The starting design is a 69-residue helical minibinder directed at the tyrosine recombinase XerD from Gammaproteobacteria.

Target sequence: MQQQDSALIEQFLDALWIERNLAENTLASYRLDLQALAGWLALNNRSLLQAEALDLQAFLAERVEGGYKATSSARLLSAMRRLFQYLNREKMRADDPTALLASPKLPQRLPKDLSEAQVEALLQAPLRRSTVGAA

Starting design: SREELADTLYGIRVAADATVPFMDLETAEEQREFIEEFKAFARRDGVPPATRRVYNEQIEVFEEALRRR

Computed backbone of the complex, before any changes:
């Protein structure tokens, strides 16, 4: 991990602690997740400020293929989104490389009377189309 | 398989996006309601099996977080 990335991670976590009043366990988990990201980026000759969307996708896919729990990867992704939104907000980056990783916005409450088609349109969940009958 | 990997990654993106709103809710009652809504979301027809597995695992994370409040 590059030394400047260690400093950025700590700066971000301090800001997050002040702004969101998150628990110390959550901040500690985010630190470990972001340190793992920065370490992986350094092996690929990139810093957090240089990370591209494809780098972040590759790292996430590697963890899933390497057998990491999906919930650990979801926590990692949420930490990444907060970090890069912070860096973009503070003008340390001109972009947010996690923007292409966003899912559909979840409603605050899911209406229980919506048709399945309406729910799918709201959430853009992947749906498998089966052609198995003839094949 | 590549299809299962894609379905898993999609579920991970949804689970990550659900985590921030869940953590920003101020009361246990609000968090409990969120969890019930996410359970209903996870049960709907057409959700790929790998995606649904991710949702179910994330529900357990949310329930544990609520118990520790």

All structures and binding outcomes here are computed, and none has been checked by experiment.

The binder sits mainly on its first helix. Its Leu5, Leu9, Ile12, Arg13 and Ala16 lie along the target's helical surface from Leu60 to Ser78. Further along, its Asp17 pairs with target Arg81, Val20 meets target Arg82, and Met23 rests against target Leu22 and Thr26. The binder's second helix reaches target Arg109 and Leu110, and its third covers target Ala70 and Thr71. This design is the first reference, and any design predicted to bind better takes over that role.

The V20A/F41L design is predicted to bind about as strongly as the reference. Ala20 replaces valine's packing against target Arg82 with a backbone hydrogen bond. In the second helix, Leu41 loses phenylalanine's contact with target Leu110 and only grazes Val119. The binder shifts, and its Asp17 loses a hydrogen bond to the backbone of target Ser103. Neither swap is kept.

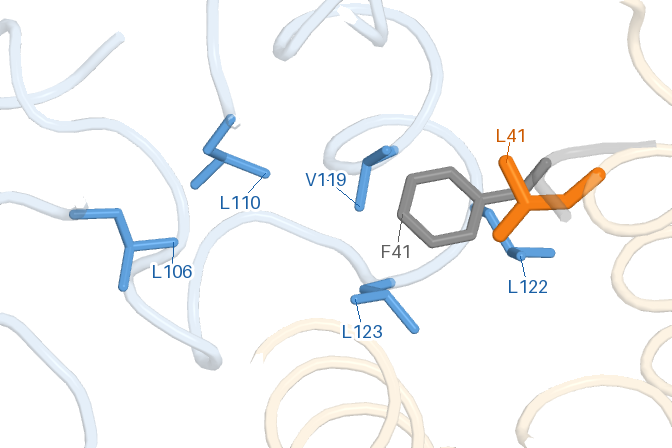
F41L is shown near target Leu106, Leu110 and Val119, with the old side chain gray, the new one orange and target residues blue. Throughout, dashed lines are the polar contacts of just the one model drawn; the text goes by what most predictions agree on, which may be fewer bonds.

D17K/F41L is worth a look because it severely impairs predicted binding. The binder can no longer be placed reliably. Its Asp17 normally forms a salt bridge with target Arg81 and hydrogen bonds with Ser103, whereas lysine would bring a positive charge up to that arginine. Since F41L is tolerated in the previous design, the charge reversal is the likelier cause.

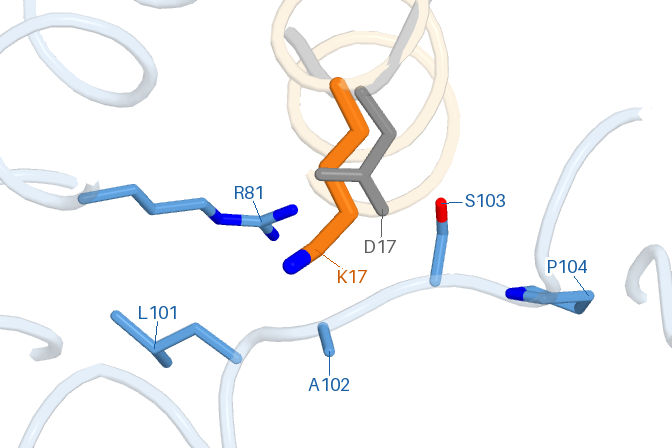
D17K is laid onto the earlier pose beside target Arg81 and Ser103.

The L5E/V61L design shows greatly reduced predicted binding, with no dependable placement on the target. In the reference, binder Leu5 touches target Val64 and Glu65, and Val61 in the third helix touches target Thr71. Glutamate may be repelled by Glu65, or the larger leucine may crowd Thr71, but the two effects cannot be separated.

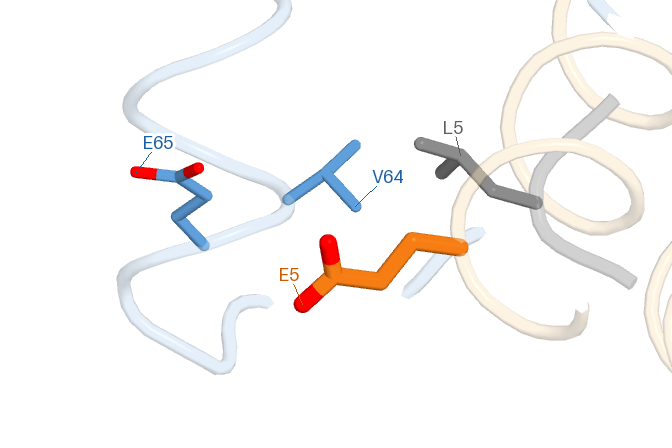
L5E is shown with target Val64 and Glu65.

For R13K/A16Y, the predicted strength of binding shrinks sharply, and the binder's position becomes uncertain. Its Ala16 fits against target Ala74, Leu77 and Ser78, where a tyrosine ring probably lacks room. Lysine keeps the charge of binder Arg13 but may not reproduce its packing against target Leu77 and Leu101, so either swap could contribute.

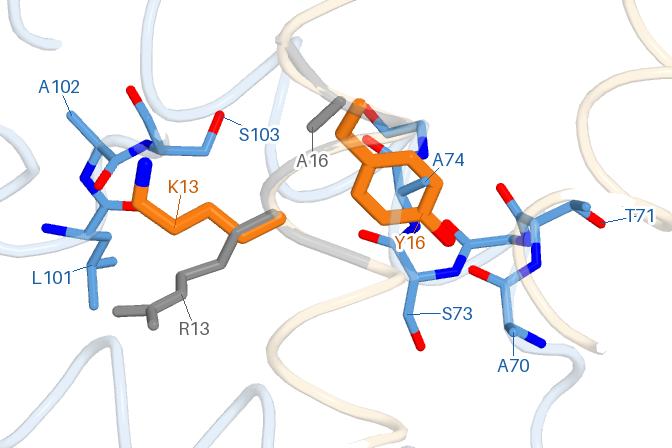
A16Y and R13K are laid onto the earlier pose near target Ser73, Ala74, Leu101 and Ser103.

Introduced into the reference, V20M/R44E produces a gain in predicted binding. Where valine meets only target Arg82, the longer Met20 lies against both Arg81 and Arg82 and adds a backbone hydrogen bond to the latter. Flexible methionine plausibly suits the hydrocarbon stems of these arginines. In a binder loop, Glu44 gives up arginine's contact with target Val119. The binder resettles, bringing its Thr19 to target Ser78 and its Asp24 to target Arg20. Both swaps enter the new reference.

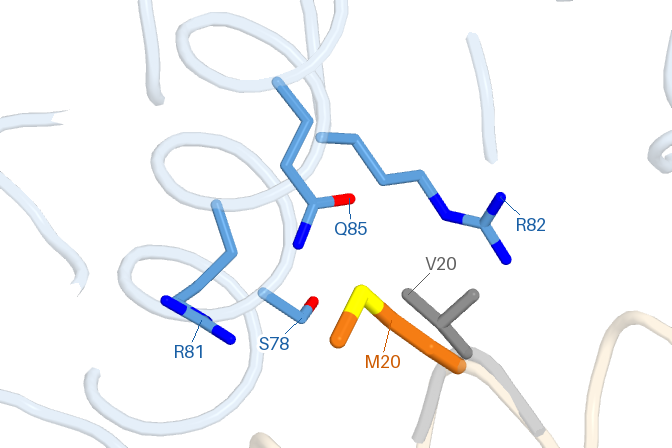
V20M is shown among target Ser78, Arg81, Arg82 and Gln85.

The F38M design is expected to bind more weakly than the reference. Neither side chain at this second-helix position keeps contact with the target, so the effect is presumably indirect, perhaps through the binder's own packing. As the pose moves, binder Gln58 reaches target Thr71, but binder Thr19, Met23 and Asp24 leave target Ser78, Leu22 and Arg20, respectively.

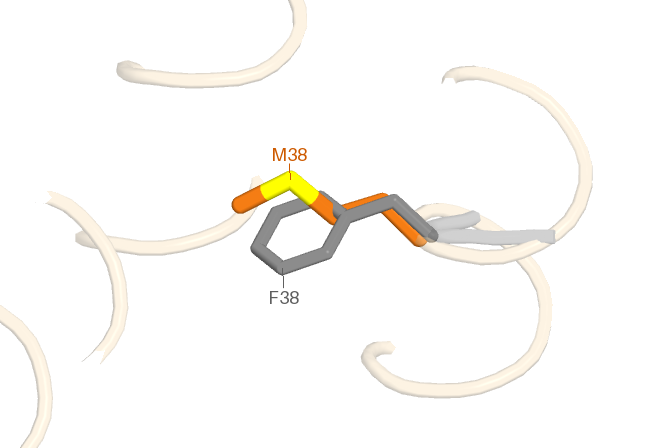
F38M is shown with the old binder laid onto the new pose and no target residue near enough to draw.

The R13E/E30D design is predicted to bind far less strongly than the reference. Binder Glu13 still touches target Leu77 and Leu101 but lacks arginine's hydrogen bonds to the backbone of Leu101 and Ala102. A carboxylate may be unwelcome near those backbone carbonyls. The shifted binder also loses packing against target Ser78, Leu22 and Arg20. Binder position 30 has no lasting target contact in either form, although an indirect effect remains possible.

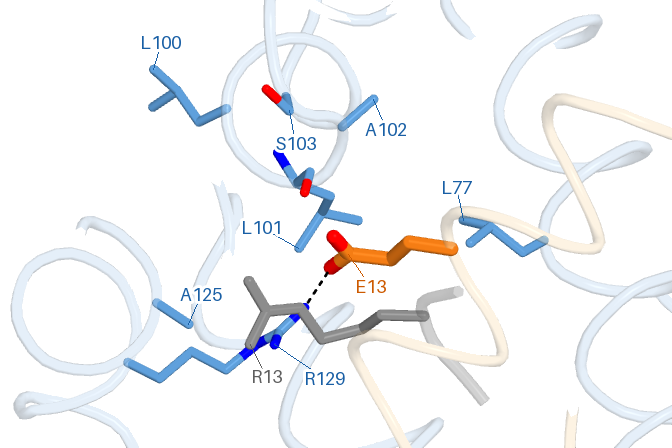
R13E is shown with target Leu77, Leu101, Ala102 and Ser103.

M23E deserves a look because it improves predicted binding. Methionine's packing against target Leu22 and Thr26 gives way to a hydrogen bond with target Tyr30 and a salt bridge with Arg82. This polar, positively charged spot appears to suit a carboxylate better than a nonpolar chain. The swap acts alone here, and the design becomes the reference.

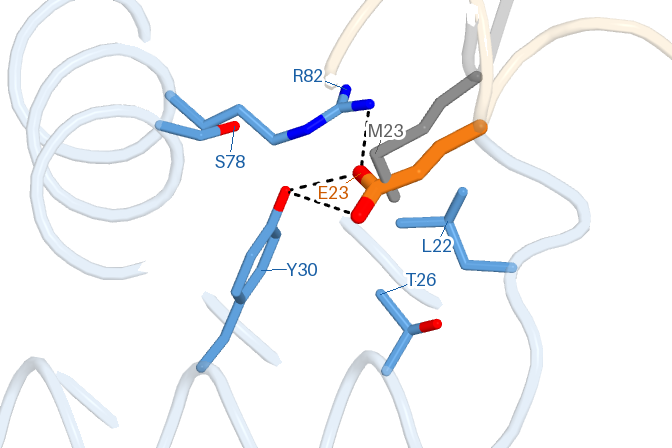
M23E is shown among target Leu22, Thr26, Tyr30 and Arg82.

The Y55F/Q58L design shows reduced predicted binding. Both swaps are in the third helix, where position 55 makes no persistent target contact and Leu58 turns glutamine's glancing touch on target Thr71 into firmer packing. The binder moves, gaining contacts with target Ser78, Arg81 and Pro107 while its Thr19 leaves Ser78. These contacts do not readily explain the decline.

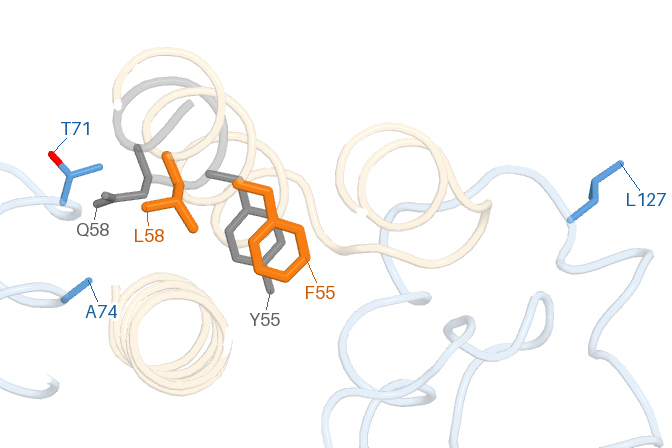
Q58L and Y55F are shown with target Thr71, Ala74 and Leu127.

For I12A/E37H, the computed strength of binding falls steeply. Binder Ile12 fills a patch formed by target Leu60, Ala70, Ser73 and Ala74, which alanine hardly reaches, and binder Arg13 also slips off target Leu101. In the second helix, His37 finds target Leu110 and Leu122, where glutamate has no stable partner. Lost hydrophobic bulk at position 12 is the likelier cause, and new contacts with target Leu106 and Pro107 do not make up the difference.

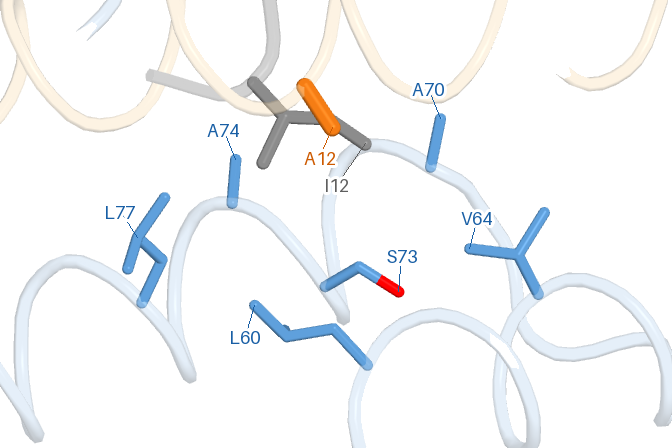
I12A is shown against target Leu60, Ala70, Ser73 and Ala74.

Introduced into the reference, A15F produces a large loss in predicted binding and leaves the pose unresolved. Binder Ala15 only brushes target Ala74. That light contact need not mean spare room: a phenyl ring may collide with the target helix or disturb the binder's own helix packing.

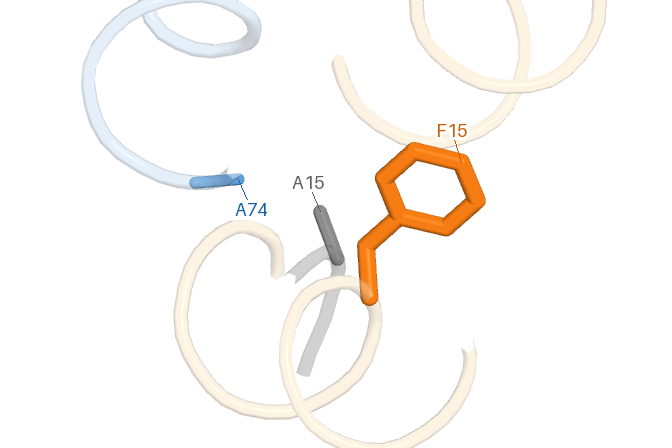
A15F is shown beside target Ala74.

The F34Y/E44R design is expected to bind on par with the reference. Binder position 34 stays off the target, and position 44 exchanges a faint contact with target Arg109 for one with Val119. The indifference to restoring arginine suggests that Met20 drives the earlier V20M/R44E gain, though no design isolates it. The reference is unchanged.

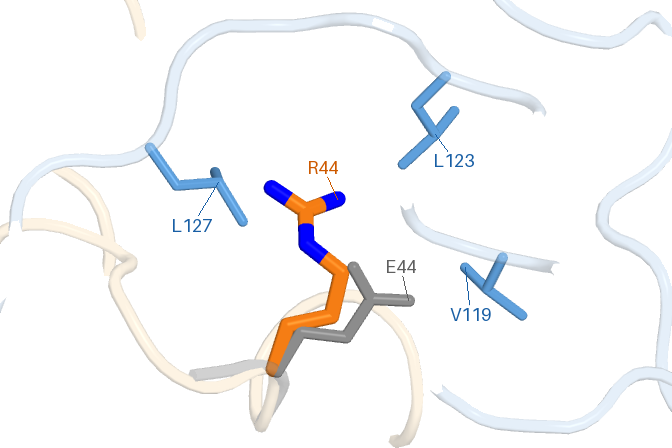
E44R is shown near target Val119, Leu123 and Leu127, with the old binder laid onto the new pose.

The R13I/T19I design is predicted to bind more strongly than the reference. Binder Ile13 leaves arginine's partners, target Leu77 and Leu101, keeps Ser103 and adds Ala102. Binder Ile19 retains threonine's contact with target Ser78 and extends to Ala74, while binder Ala16 loses Ser78. Added nonpolar packing may explain the gain, but neither swap can be credited alone. Both are carried into the new reference.

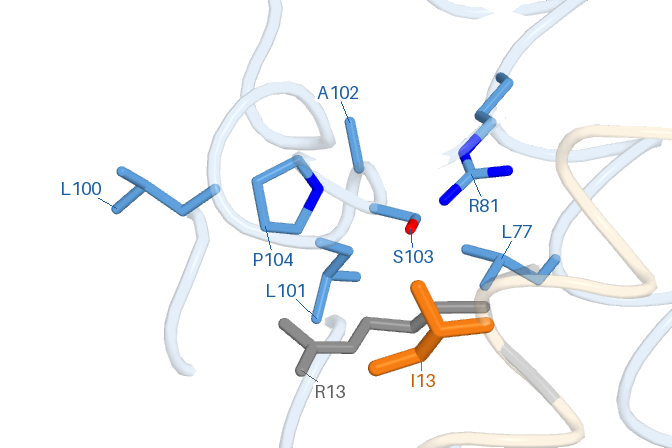
R13I is shown with target Leu77, Leu101, Ala102 and Ser103.

V14F/E57R merits a look because it greatly weakens predicted binding, and no trustworthy pose emerges. In the reference, binder Val14 skims target Ser103 and Leu106, and binder Glu57 skims target Ala70 and Thr71. The ring may crowd the target loop, or the charge reversal may unsettle the third helix, but such light contacts do not settle the cause.

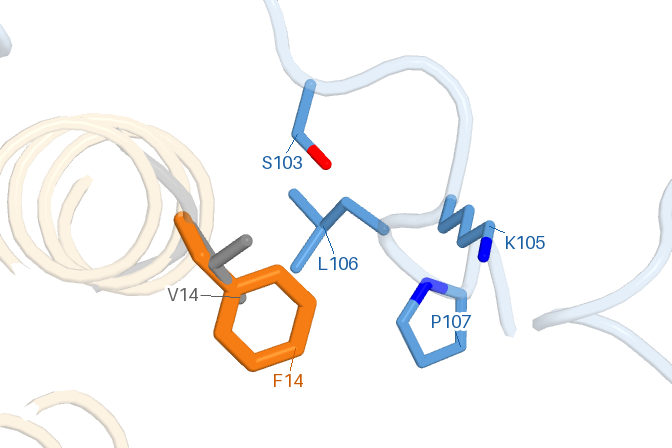
V14F is laid onto the earlier pose beside target Ser103, Lys105, Leu106 and Pro107.

The Y10F design shows essentially unchanged predicted binding. Binder Tyr10 has no consistent partner in the reference, whereas phenylalanine settles against target Pro104 and Val119 as the pose shifts. The extra packing brings no evident benefit, and the swap is not kept.

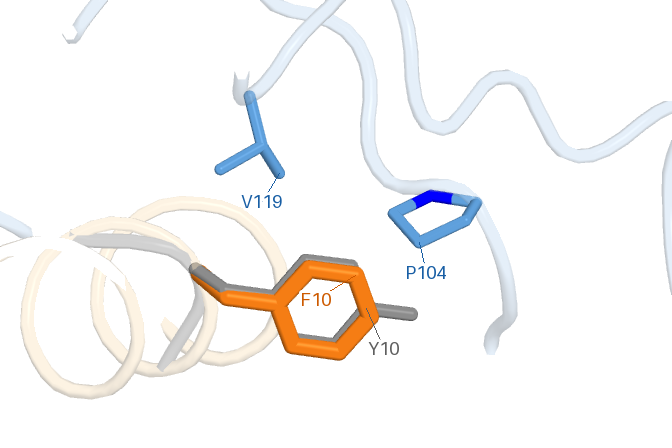
Y10F is shown with target Pro104 and Val119, the old binder laid onto the new pose.

For Y10S/E23M, the predicted strength of binding shrinks. Binder Met23 forfeits glutamate's bonds to target Tyr30 and Arg82 without finding another partner, and binder Asp24 leaves target Arg20. Ser10 picks up only a faint contact with target Leu114. Packing gained at target Val64, Glu65 and Ala102 does not compensate. Given the M23E result, the missing carboxylate is the probable cause.

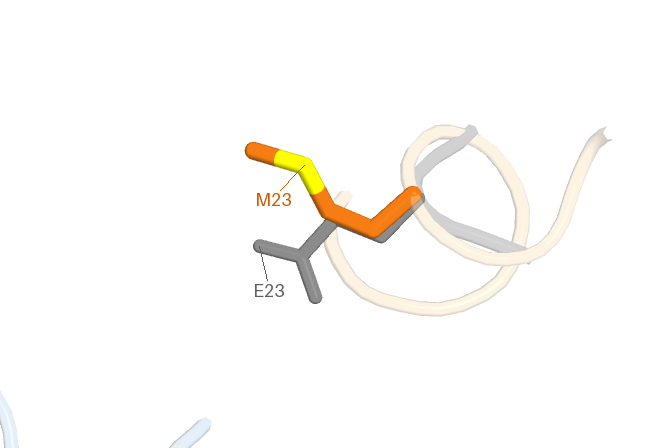
E23M is shown with the old binder laid onto the new pose and no target residue within drawing distance.

Introduced into the reference, E23Y produces a loss in predicted binding. Tyrosine merely grazes target Leu22 and Thr26, replacing neither the hydrogen bond to Tyr30 nor the salt bridge to Arg82. Binder Asp24 loses its own bridge to Arg82 as well. Binder Ile19 gains target Arg75, and Met20 gains target Leu22 and Tyr30, but charge pairing seems to matter more here than added packing.

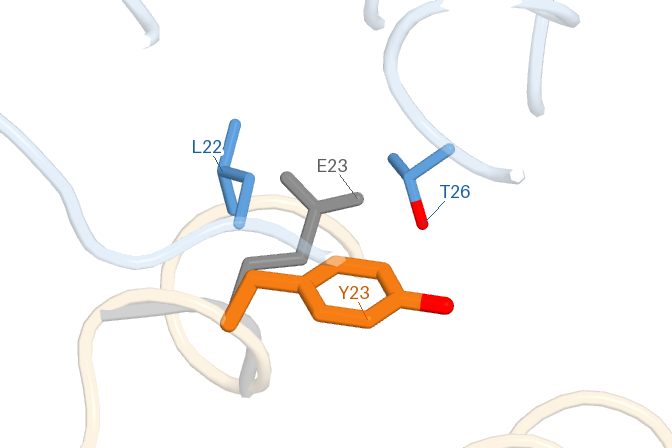
E23Y is shown near target Leu22 and Thr26, with the old binder laid onto the new pose.

The best design overall carries R13I/T19I/V20M/M23E/R44E. It is predicted to bind far better than the start, and its interface is modelled with confidence.

Final design: SREELADTLYGIIVAADAIMPFEDLETAEEQREFIEEFKAFAREDGVPPATRRVYNEQIEVFEEALRRR

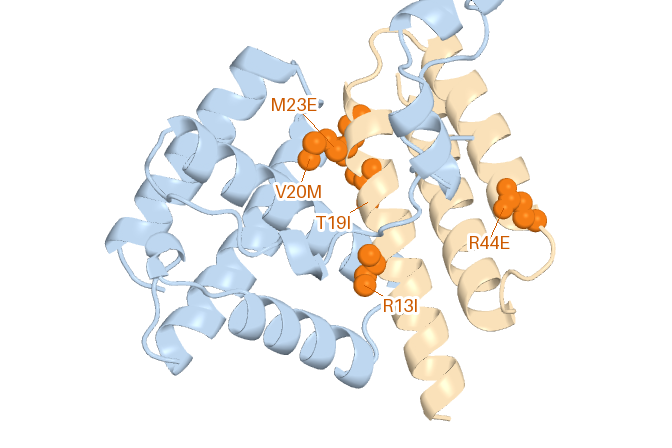
The whole final complex is shown with the target pale blue, the binder pale orange and the side chains that differ from the start as orange spheres.

The predictions favor a first helix that combines fitted nonpolar side chains with acids facing the target's arginines. Binder Leu9, a bulky Ile12 and a small Ala16 cover target Val64, Ala70, Ser73, Ala74 and Leu77. Isoleucines at binder positions 13 and 19, favored as a pair, meet target Ala102 and Ser103, and Ala74 and Ser78, respectively, while Met20 lies along target Arg82. Among the binder's acids, Asp17 engages target Arg81 and Ser103, Glu23 engages target Tyr30 and Arg82, and Asp24 also pairs with Arg82. Glu23 has the clearest support, because single swaps test it in both directions. From the third helix, Val54, Gln58 and Val61 complete the interface at target Ala70 and Thr71.

The predictions disfavor phenylalanine at binder position 15, methionine at 38, and methionine or tyrosine at 23. With less certainty, since the swaps come in pairs, they also argue against rings at 14 and 16, a small residue at 12, an acid at 5 or 13, and a positive charge at 17. Extra contacts at the edge of the site do not by themselves improve predicted binding.